# Tuning a minibinder against an Hpt domain

The binder covered a mostly helical surface of an Hpt domain-containing protein from Christensenella. This surface combined a hydrophobic patch of methionine, leucine and phenylalanine with a glycine-containing helix and several charged side chains.

Target sequence: MTFQEAAEKYSGQGIDLKDVLKRMGGNESLCVKFLHKFLEDQTYGEFCTAYGKDDMRQAMVHAHTLKGLGGNLGLRGVYEQSACIVDKLRSGETDIAREAQALKEAYEAAVDTIKRIG

Starting minibinder, 92 residues: MSEDEELIERKRRRFESAKEEALEVLKEFGDNLLAVAAFGFYAGAEFVDEEEIEELLELAEERGAKDSPEELLEALEEYFEEDLEELLEELD

Folding the sequences together gives this model.
Amino acid sequence: MTFQEAAEKYSGQGIDLKDVLKRMGGNESLCVKFLHKFLEDQTYGEFCTAYGKDDMRQAMVHAHTLKGLGGNLGLRGVYEQSACIVDKLRSGETDIAREAQALKEAYEAAVDTIKRIG
Amino acid sequence: MSEDEELIERKRRRFESAKEEALEVLKEFGDNLLAVAAFGFYAGAEFVDEEEIEELLELAEERGAKDSPEELLEALEEYFEEDLEELLEELD
């Protein structure tokens, strides 16, 4: 589907593609390029590896990067859950299982949506 | 190299890669706004709203960055340096 069709269809569903378009000055081809580049970004996989090893320092670093990527790409679920993880780990809490599961769900939904664009 | 040093080096490499991608966007489209947006996306830098983007563009213009990709990339790096410093503090 086109970027415009996806922006209309997924409006209010945790992905703000209209915001990404505005940030890119209306340049849809750049929006698609950056969203597809997210599919190649290994930060989520690195978060999962660090979390699986109980390495909360690395997990926090990768979650912090995911927060930035999610915010900049209009991936609200990825942004929100990554931000929650960063906040909890920054406060010294290490029980992030609920937030990690929610992040997984948000990430998979974002990937599925992005694959339907372009 | 310690694990902390590896994490710091990874973030620095991400900034360097982001500068390369921003330069590519600037060369392809000739648009400082798009280059700034590209840098933010690839760096995984702190999310910035519309007012912050406008402020960053004004700073780039004041530095004459439209004719100097190196100065544009320097301004982007300075803007997002707080993000790197915050991360380094969290690792300590």

All structures and binding effects described here were inferred by computation, not observed in experiments. Each candidate added mutations to the baseline, the best binder so far, and was compared with it.

## Candidate 1

Glu24Asp + Glu46Arg + Val48Met was predicted to bind much more weakly and was dropped. It could not be placed reliably. Binder Glu46 had formed a salt bridge with target Lys67, so reversing its charge may have introduced repulsion.

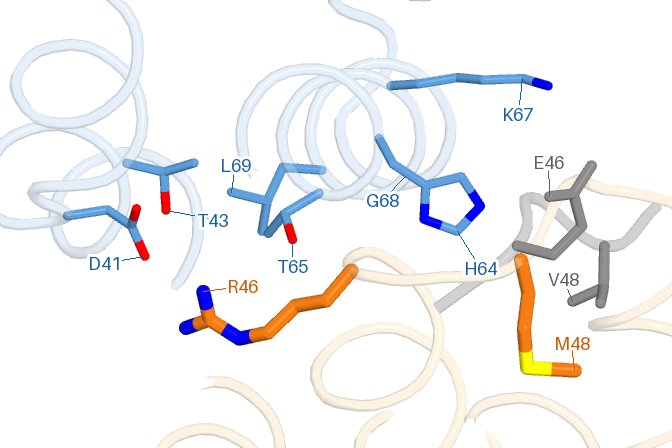
Glu46Arg + Val48Met is overlaid on the earlier pose near target Lys67 and Gly68, with old side chains gray, new ones orange and target residues blue. Here and below, any dashes link polar atoms that lie close in one sampled model; some don't hold up in repeat predictions, and the text doesn't count them.

## Candidate 2

Phe29Asn + Leu33Ala + Gly44Ala was predicted to bind worse, with no dependable pose. Polar asparagine may have forfeited Phe29's hydrophobic contact with target Leu30, while alanine may have crowded the helix around target Gly68.

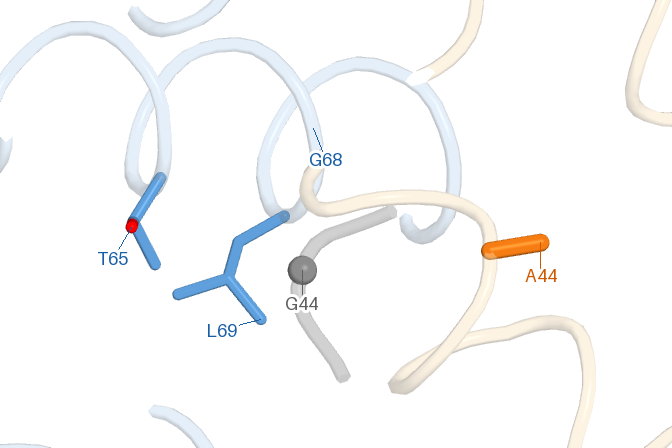
Gly44Ala is overlaid on the earlier pose beside target Thr65, Gly68 and Leu69.

## Candidate 3

With Glu28Gln + Ala38Ser + Gly44Met, predicted binding was far weaker and the pose uncertain. Binder Ala38 had rested against target Phe34, where a hydroxyl may be unwelcome. Methionine also demanded much more room than glycine.

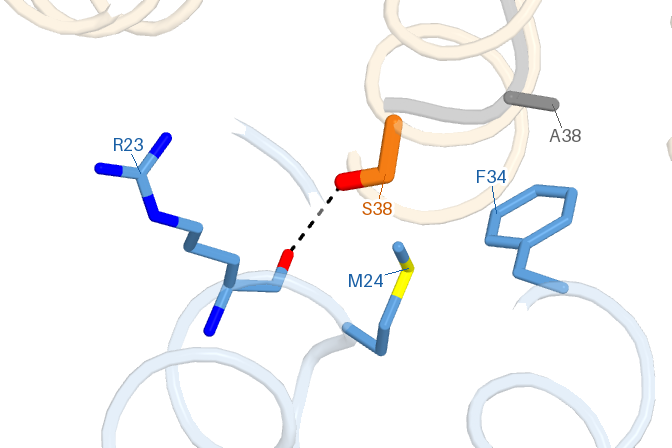
Ala38Ser is shown near target Met24 and Phe34.

## Candidate 4

Asp4Arg + Leu7Val + Leu87Val was predicted to bind more weakly, and its placement was unresolved. Arginine probably disrupted Asp4's salt bridge with target Arg57, although both leucines that had met target Val61 were also shortened.

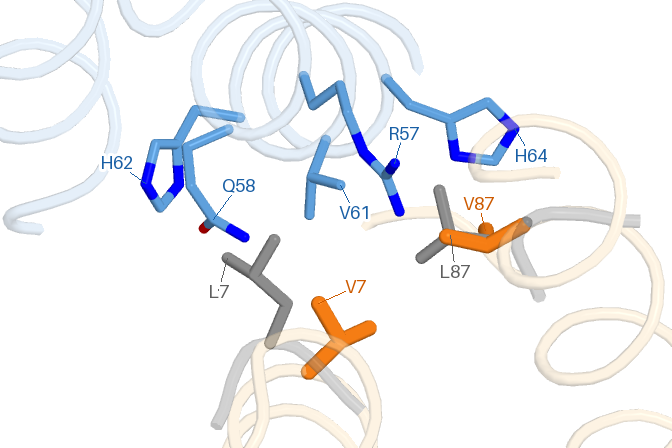
Leu7Val + Leu87Val is shown near target Gln58, Val61 and His64.

## Candidate 5

Leu7Trp + Phe41Tyr + Gly44Thr was predicted to bind worse and gave no trustworthy pose. All three side chains grew. Binder Phe41 had nestled among target Met24, Phe34, Asn72 and Leu73, a largely nonpolar site that may not suit a hydroxyl.

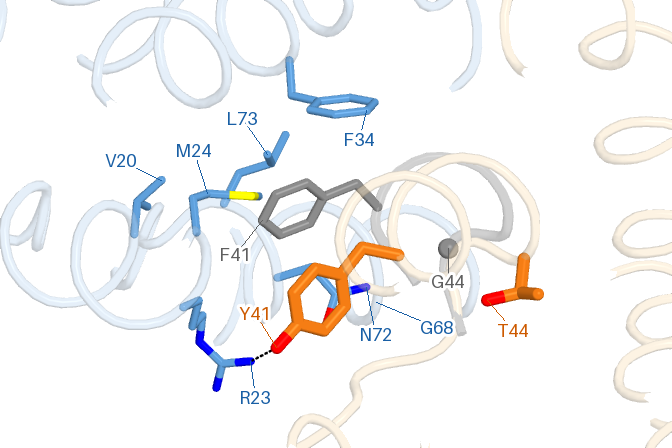
Phe41Tyr + Gly44Thr is shown with target Phe34, Gly68 and Asn72.

## Candidate 6

Gly44Ser + Ala45Leu + Leu91Tyr weakened predicted binding, leaving the starting design as the baseline. The pose was uncertain, but tyrosine may have disturbed Leu91's fit against target Arg57. Every Gly44 replacement had accompanied a loss, suggesting limited room at that loop position.

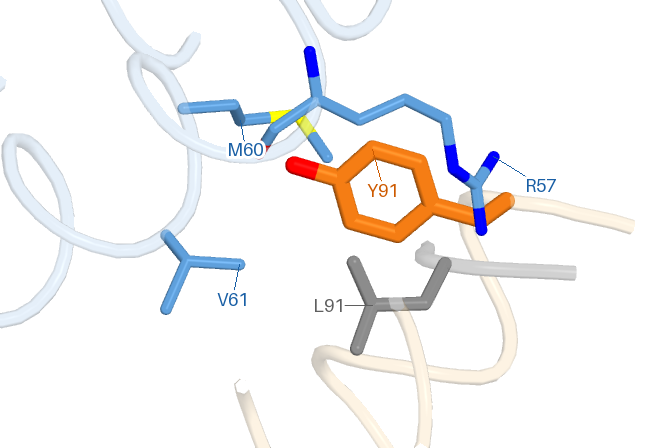
Leu91Tyr is overlaid on the earlier pose near target Arg57, Met60 and Val61.

## Candidate 7

Leu33Arg + Phe47Pro + Asp83Glu was predicted to bind more tightly and became the baseline. Binder Phe47 had only grazed target Arg23 and Asn72, whereas proline settled against target Gly71 and Asn72. Its ring restricts the backbone and may have steadied the loop. Binder Glu83 leaned on target His64, where aspartate had made a hydrogen bond, and position 33 still had no lasting contact.

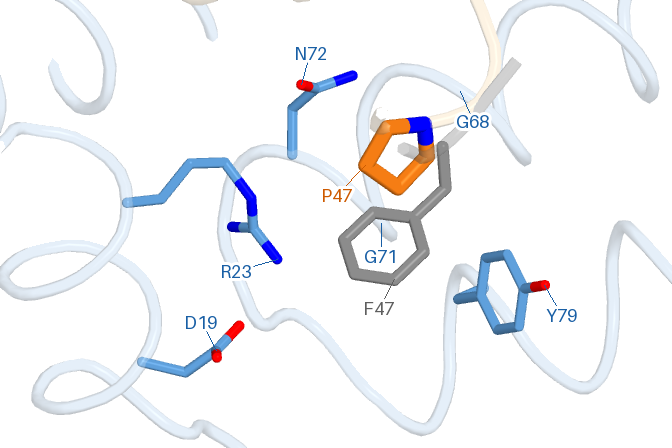
Phe47Pro is shown beside target Arg23, Gly71 and Asn72.

## Candidate 8

Leu34Gln + Ala45Leu + Glu90Ala was predicted to bind much more tightly, and all three mutations were carried forward. In binder helix 2, Gln34 preserved leucine's contacts with target Met24 and Leu30 while adding hydrogen bonds to target Asn27 and the Met24 backbone. An amide plausibly suited this polar edge of the hydrophobic patch. Binder Leu45 retained a backbone hydrogen bond to target Asn72, while Ala90 gave up a salt bridge with target Arg90.

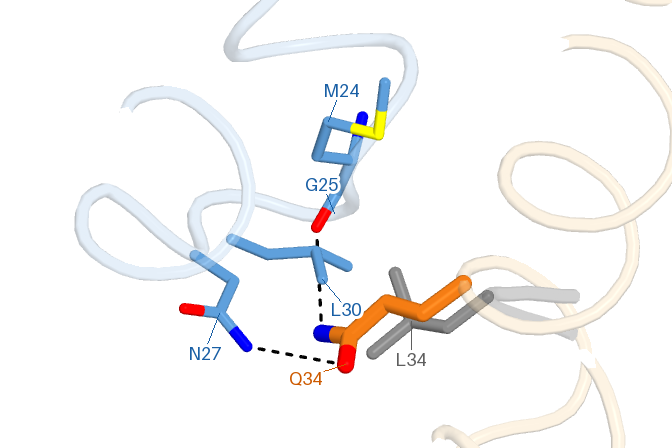
Leu34Gln is shown with target Met24, Asn27 and Leu30.

## Candidate 9

Lys11Met + Ser17Ala + Glu52Lys was predicted to bind far worse and was discarded. Binder Lys11 had touched target Val61 and hydrogen-bonded to target Thr65, which methionine merely brushed. That loss may have mattered, though the other mutations, lacking steady contacts, could have acted indirectly.

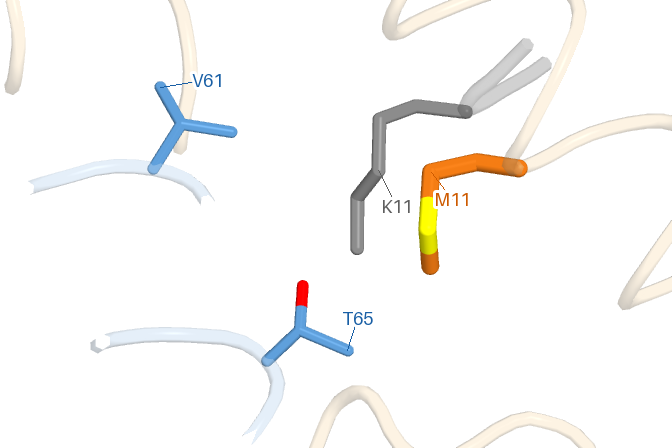
Lys11Met is shown near target Val61 and Thr65.

## Candidate 10

Predicted binding weakened with Phe29Tyr + Gly40Ala + Glu46Asp. Binder Tyr29 shifted from target Asn27 to Leu30, and Asp46 kept the bridge to target Lys67. Target Asn72 gained backbone hydrogen bonds from binder Ala40 and Val48 but lost Leu45's. These exchanges did not clearly explain the decline.

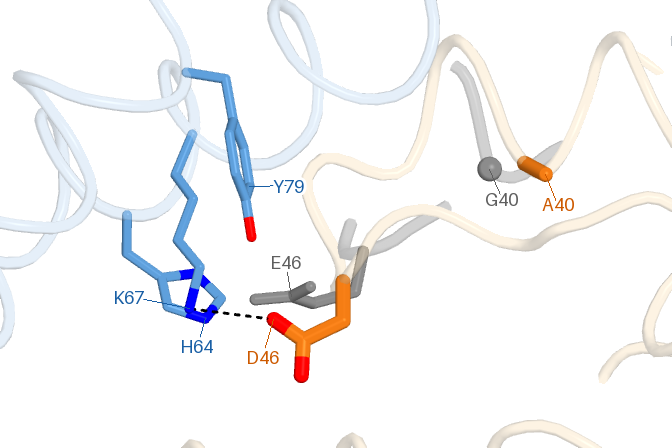
Glu46Asp + Gly40Ala is shown with target His64, Lys67 and Tyr79.

## Candidate 11

Gln34Lys + Tyr42Gly + Leu87Phe was predicted to bind much more weakly. Lysine lost glutamine's hydrogen bonds, glycine removed the aromatic contact with target Phe34, and binder Phe87 lacked leucine's contact with target Met60. Glycine may also have loosened helix 2.

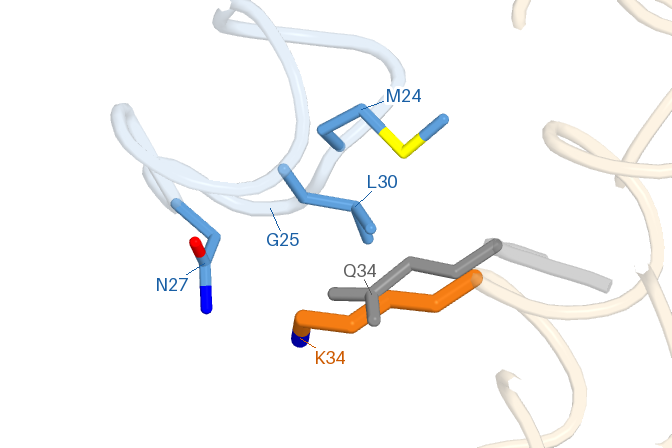
Gln34Lys is shown beside target Met24, Asn27 and Leu30.

## Candidate 12

Asp4Arg + Lys11Phe + Tyr42Met was predicted to bind far worse, so candidate 8 remained the baseline. Nonpolar contacts with target Val61 and Phe34 survived, but the salt bridge to target Arg57 and hydrogen bond to target Thr65 vanished. As in candidate 4, charge reversal was a plausible cause.

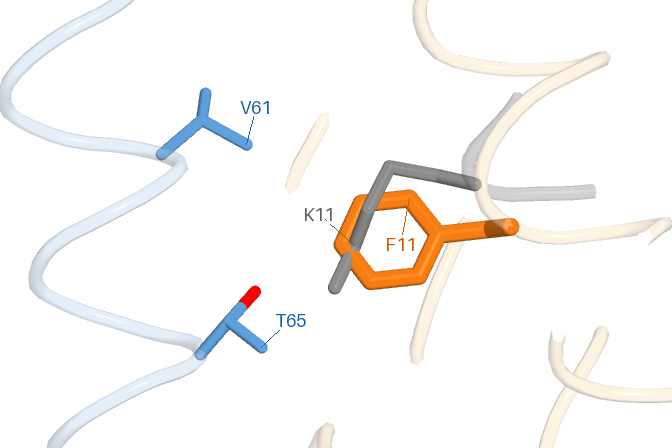
Lys11Phe is shown near target Val61 and Thr65.

## Candidate 13

Leu7Val + Lys11Met + Leu87Val was predicted to bind better and became the baseline. Binder Val7 kept only target Gln58, Met11 lay against target Val61 without lysine's hydrogen bond, and Val87 held target Val61 and His64 but released Met60.

These reduced contacts did not explain the gain. Each mutation had appeared in a losing candidate, so their value probably depended on context, perhaps on how the three side chains fitted together near target Val61.

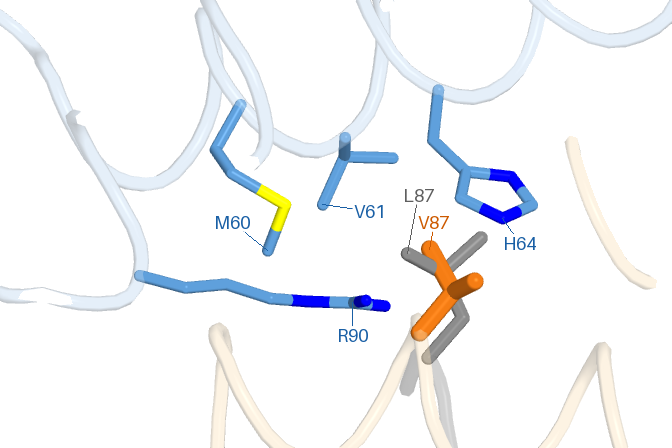
Leu87Val is shown with target Met60, Val61 and His64.

## Candidate 14

Arg10Tyr + Phe29Tyr + Glu46Asp was predicted to bind much more weakly and was not kept. Binder Tyr10 reached target Val61, His62 and Thr65 but sacrificed arginine's salt bridge with the target's Glu46. The binder's shorter Asp46 exchanged its bridge to target Lys67 for a hydrogen bond to target His64. The new contacts apparently could not replace those charge pairs.

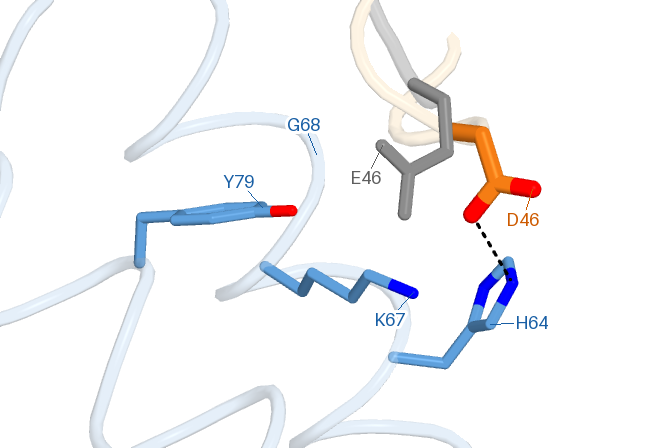
Glu46Asp is shown near target His64 and Lys67.

## Candidate 15

For Arg10Tyr + Glu46Asp + Ser68Ala, predicted binding was far worse. Here binder Asp46 kept its bridge to target Lys67, and Ala68 made no steady contact. Suspicion therefore fell on the loss of Arg10's salt bridge.

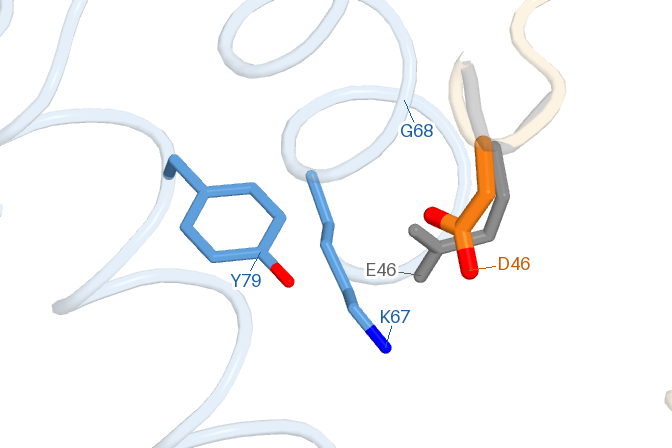
Glu46Asp is shown with target Lys67, Gly68 and Tyr79.

## Candidate 16

Glu3His + Arg14Lys + Val87Ala was predicted to bind much worse. Binder Lys14 preserved the links to target Asp41 and Thr43. His3 hydrogen-bonded to target Asp55 but lost the bridge to target Lys53, and Ala87 scarcely reached target His64, suggesting that alanine was too small.

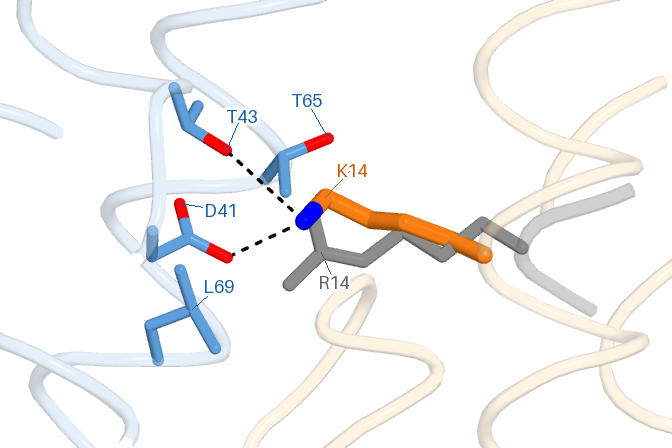
Arg14Lys is shown beside target Asp41, Thr43 and Thr65.

## Candidate 17

Arg10Tyr + Ser17Ala + Phe29Tyr sharply weakened predicted binding. Binder Tyr29 still met target Asn27, and Ala17 had no stable partner. Tyr10 again replaced a salt bridge with uncharged contacts, strengthening the case for arginine without isolating its effect.

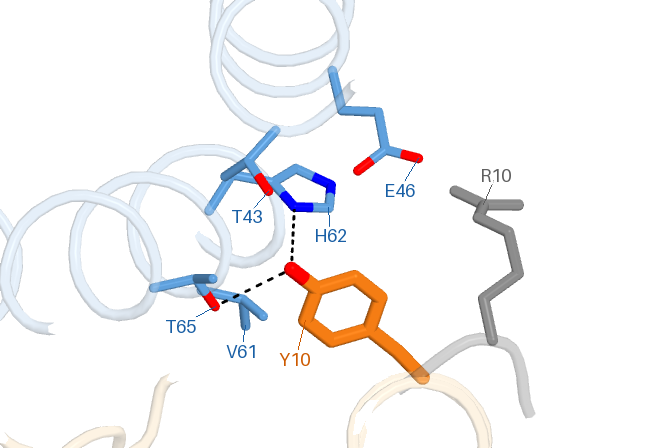
Arg10Tyr is shown with target Glu46, Val61, His62 and Thr65.

## Candidate 18

Leu45Ala + Leu91Met + Asp92Glu was predicted to bind far more weakly. Binder Ala45 kept the backbone bond to target Asn72, Met91 lost contact with target Gln58, and Glu92 had no steady partner. Binder Glu3 and Asp4 also lost bonds to target Lys53 and Gln58, respectively, so this end of the interface may have shifted.

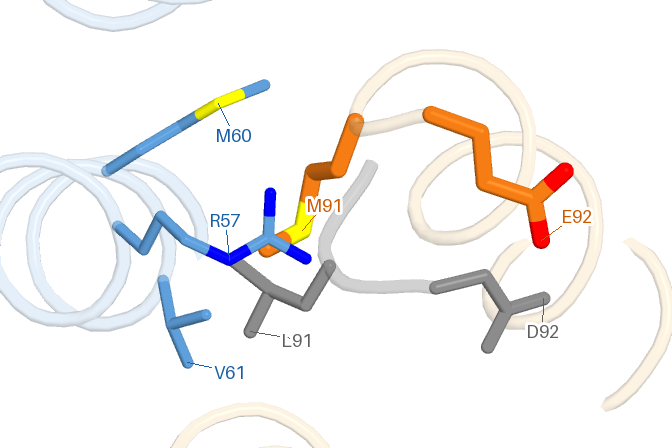
Leu91Met + Asp92Glu is shown near target Arg57 and Val61, with the old binder overlaid on the new pose.

## Candidate 19

Ala37Phe + Ala38Lys + Val87Pro was predicted to bind much worse and was rejected. Binder Phe37 reached more of the hydrophobic patch, but Val25 and Phe29 lost contact with target Leu30 and Asn27, respectively. Added bulk may have displaced the binder, lysine brought charge beside target Phe34, and proline probably strained helix 4.

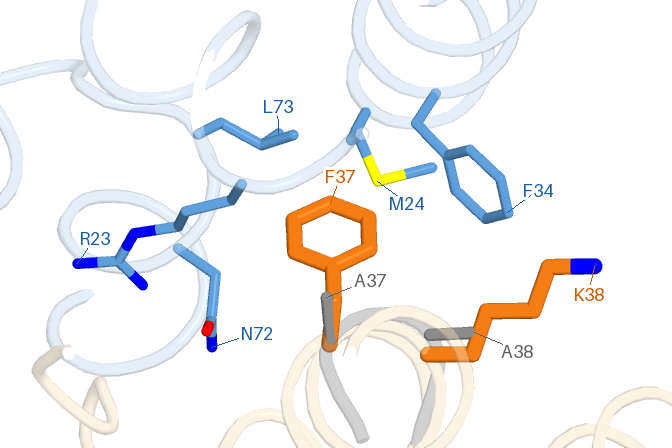
Ala37Phe + Ala38Lys is shown with target Met24, Phe34 and Asn72.

## The resulting design

Candidate 13 was the best overall and was predicted to bind much more tightly than the start. It carried Leu7Val + Lys11Met + Leu33Arg + Leu34Gln + Ala45Leu + Phe47Pro + Asp83Glu + Leu87Val + Glu90Ala.

Final sequence: MSEDEEVIERMRRRFESAKEEALEVLKEFGDNRQAVAAFGFYAGLEPVDEEEIEELLELAEERGAKDSPEELLEALEEYFEEELEEVLEALD

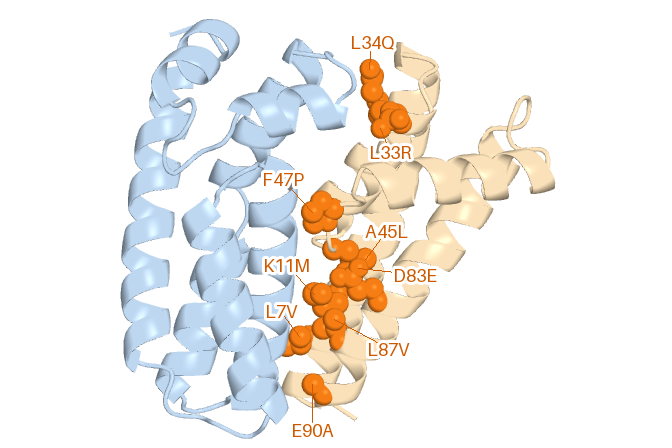
The final complex is shown with the target pale blue, the binder pale orange and side chains that differ from the start as orange spheres.

## What this target wants

Because mutations came in groups, individual preferences remained inferences. Over the target's hydrophobic patch, the predictions favored small binder residues at 37 and 38, aromatic Phe41 and Tyr42, and hydrogen-bonding Gln34 at the rim. In the binder loop, they favored Gly44, Leu45 with its backbone bond to target Asn72, and Pro47. Along target Gln58, Val61 and His64, they favored nonpolar binder Val7, Met11, Val87 and Leu91 in combination, with Glu83 as a polar partner for the histidine.

The predictions also favored complementary charges: binder Glu3, Asp4 and Glu46 opposite target Lys53, Arg57 and Lys67, and binder Arg10 and Arg14 opposite target Glu46 and Asp41. In the binder, they argued against charge reversal at 4 or 46, tyrosine at 10 or 29, added bulk at 37, 38 or 44, and alanine or proline at 87.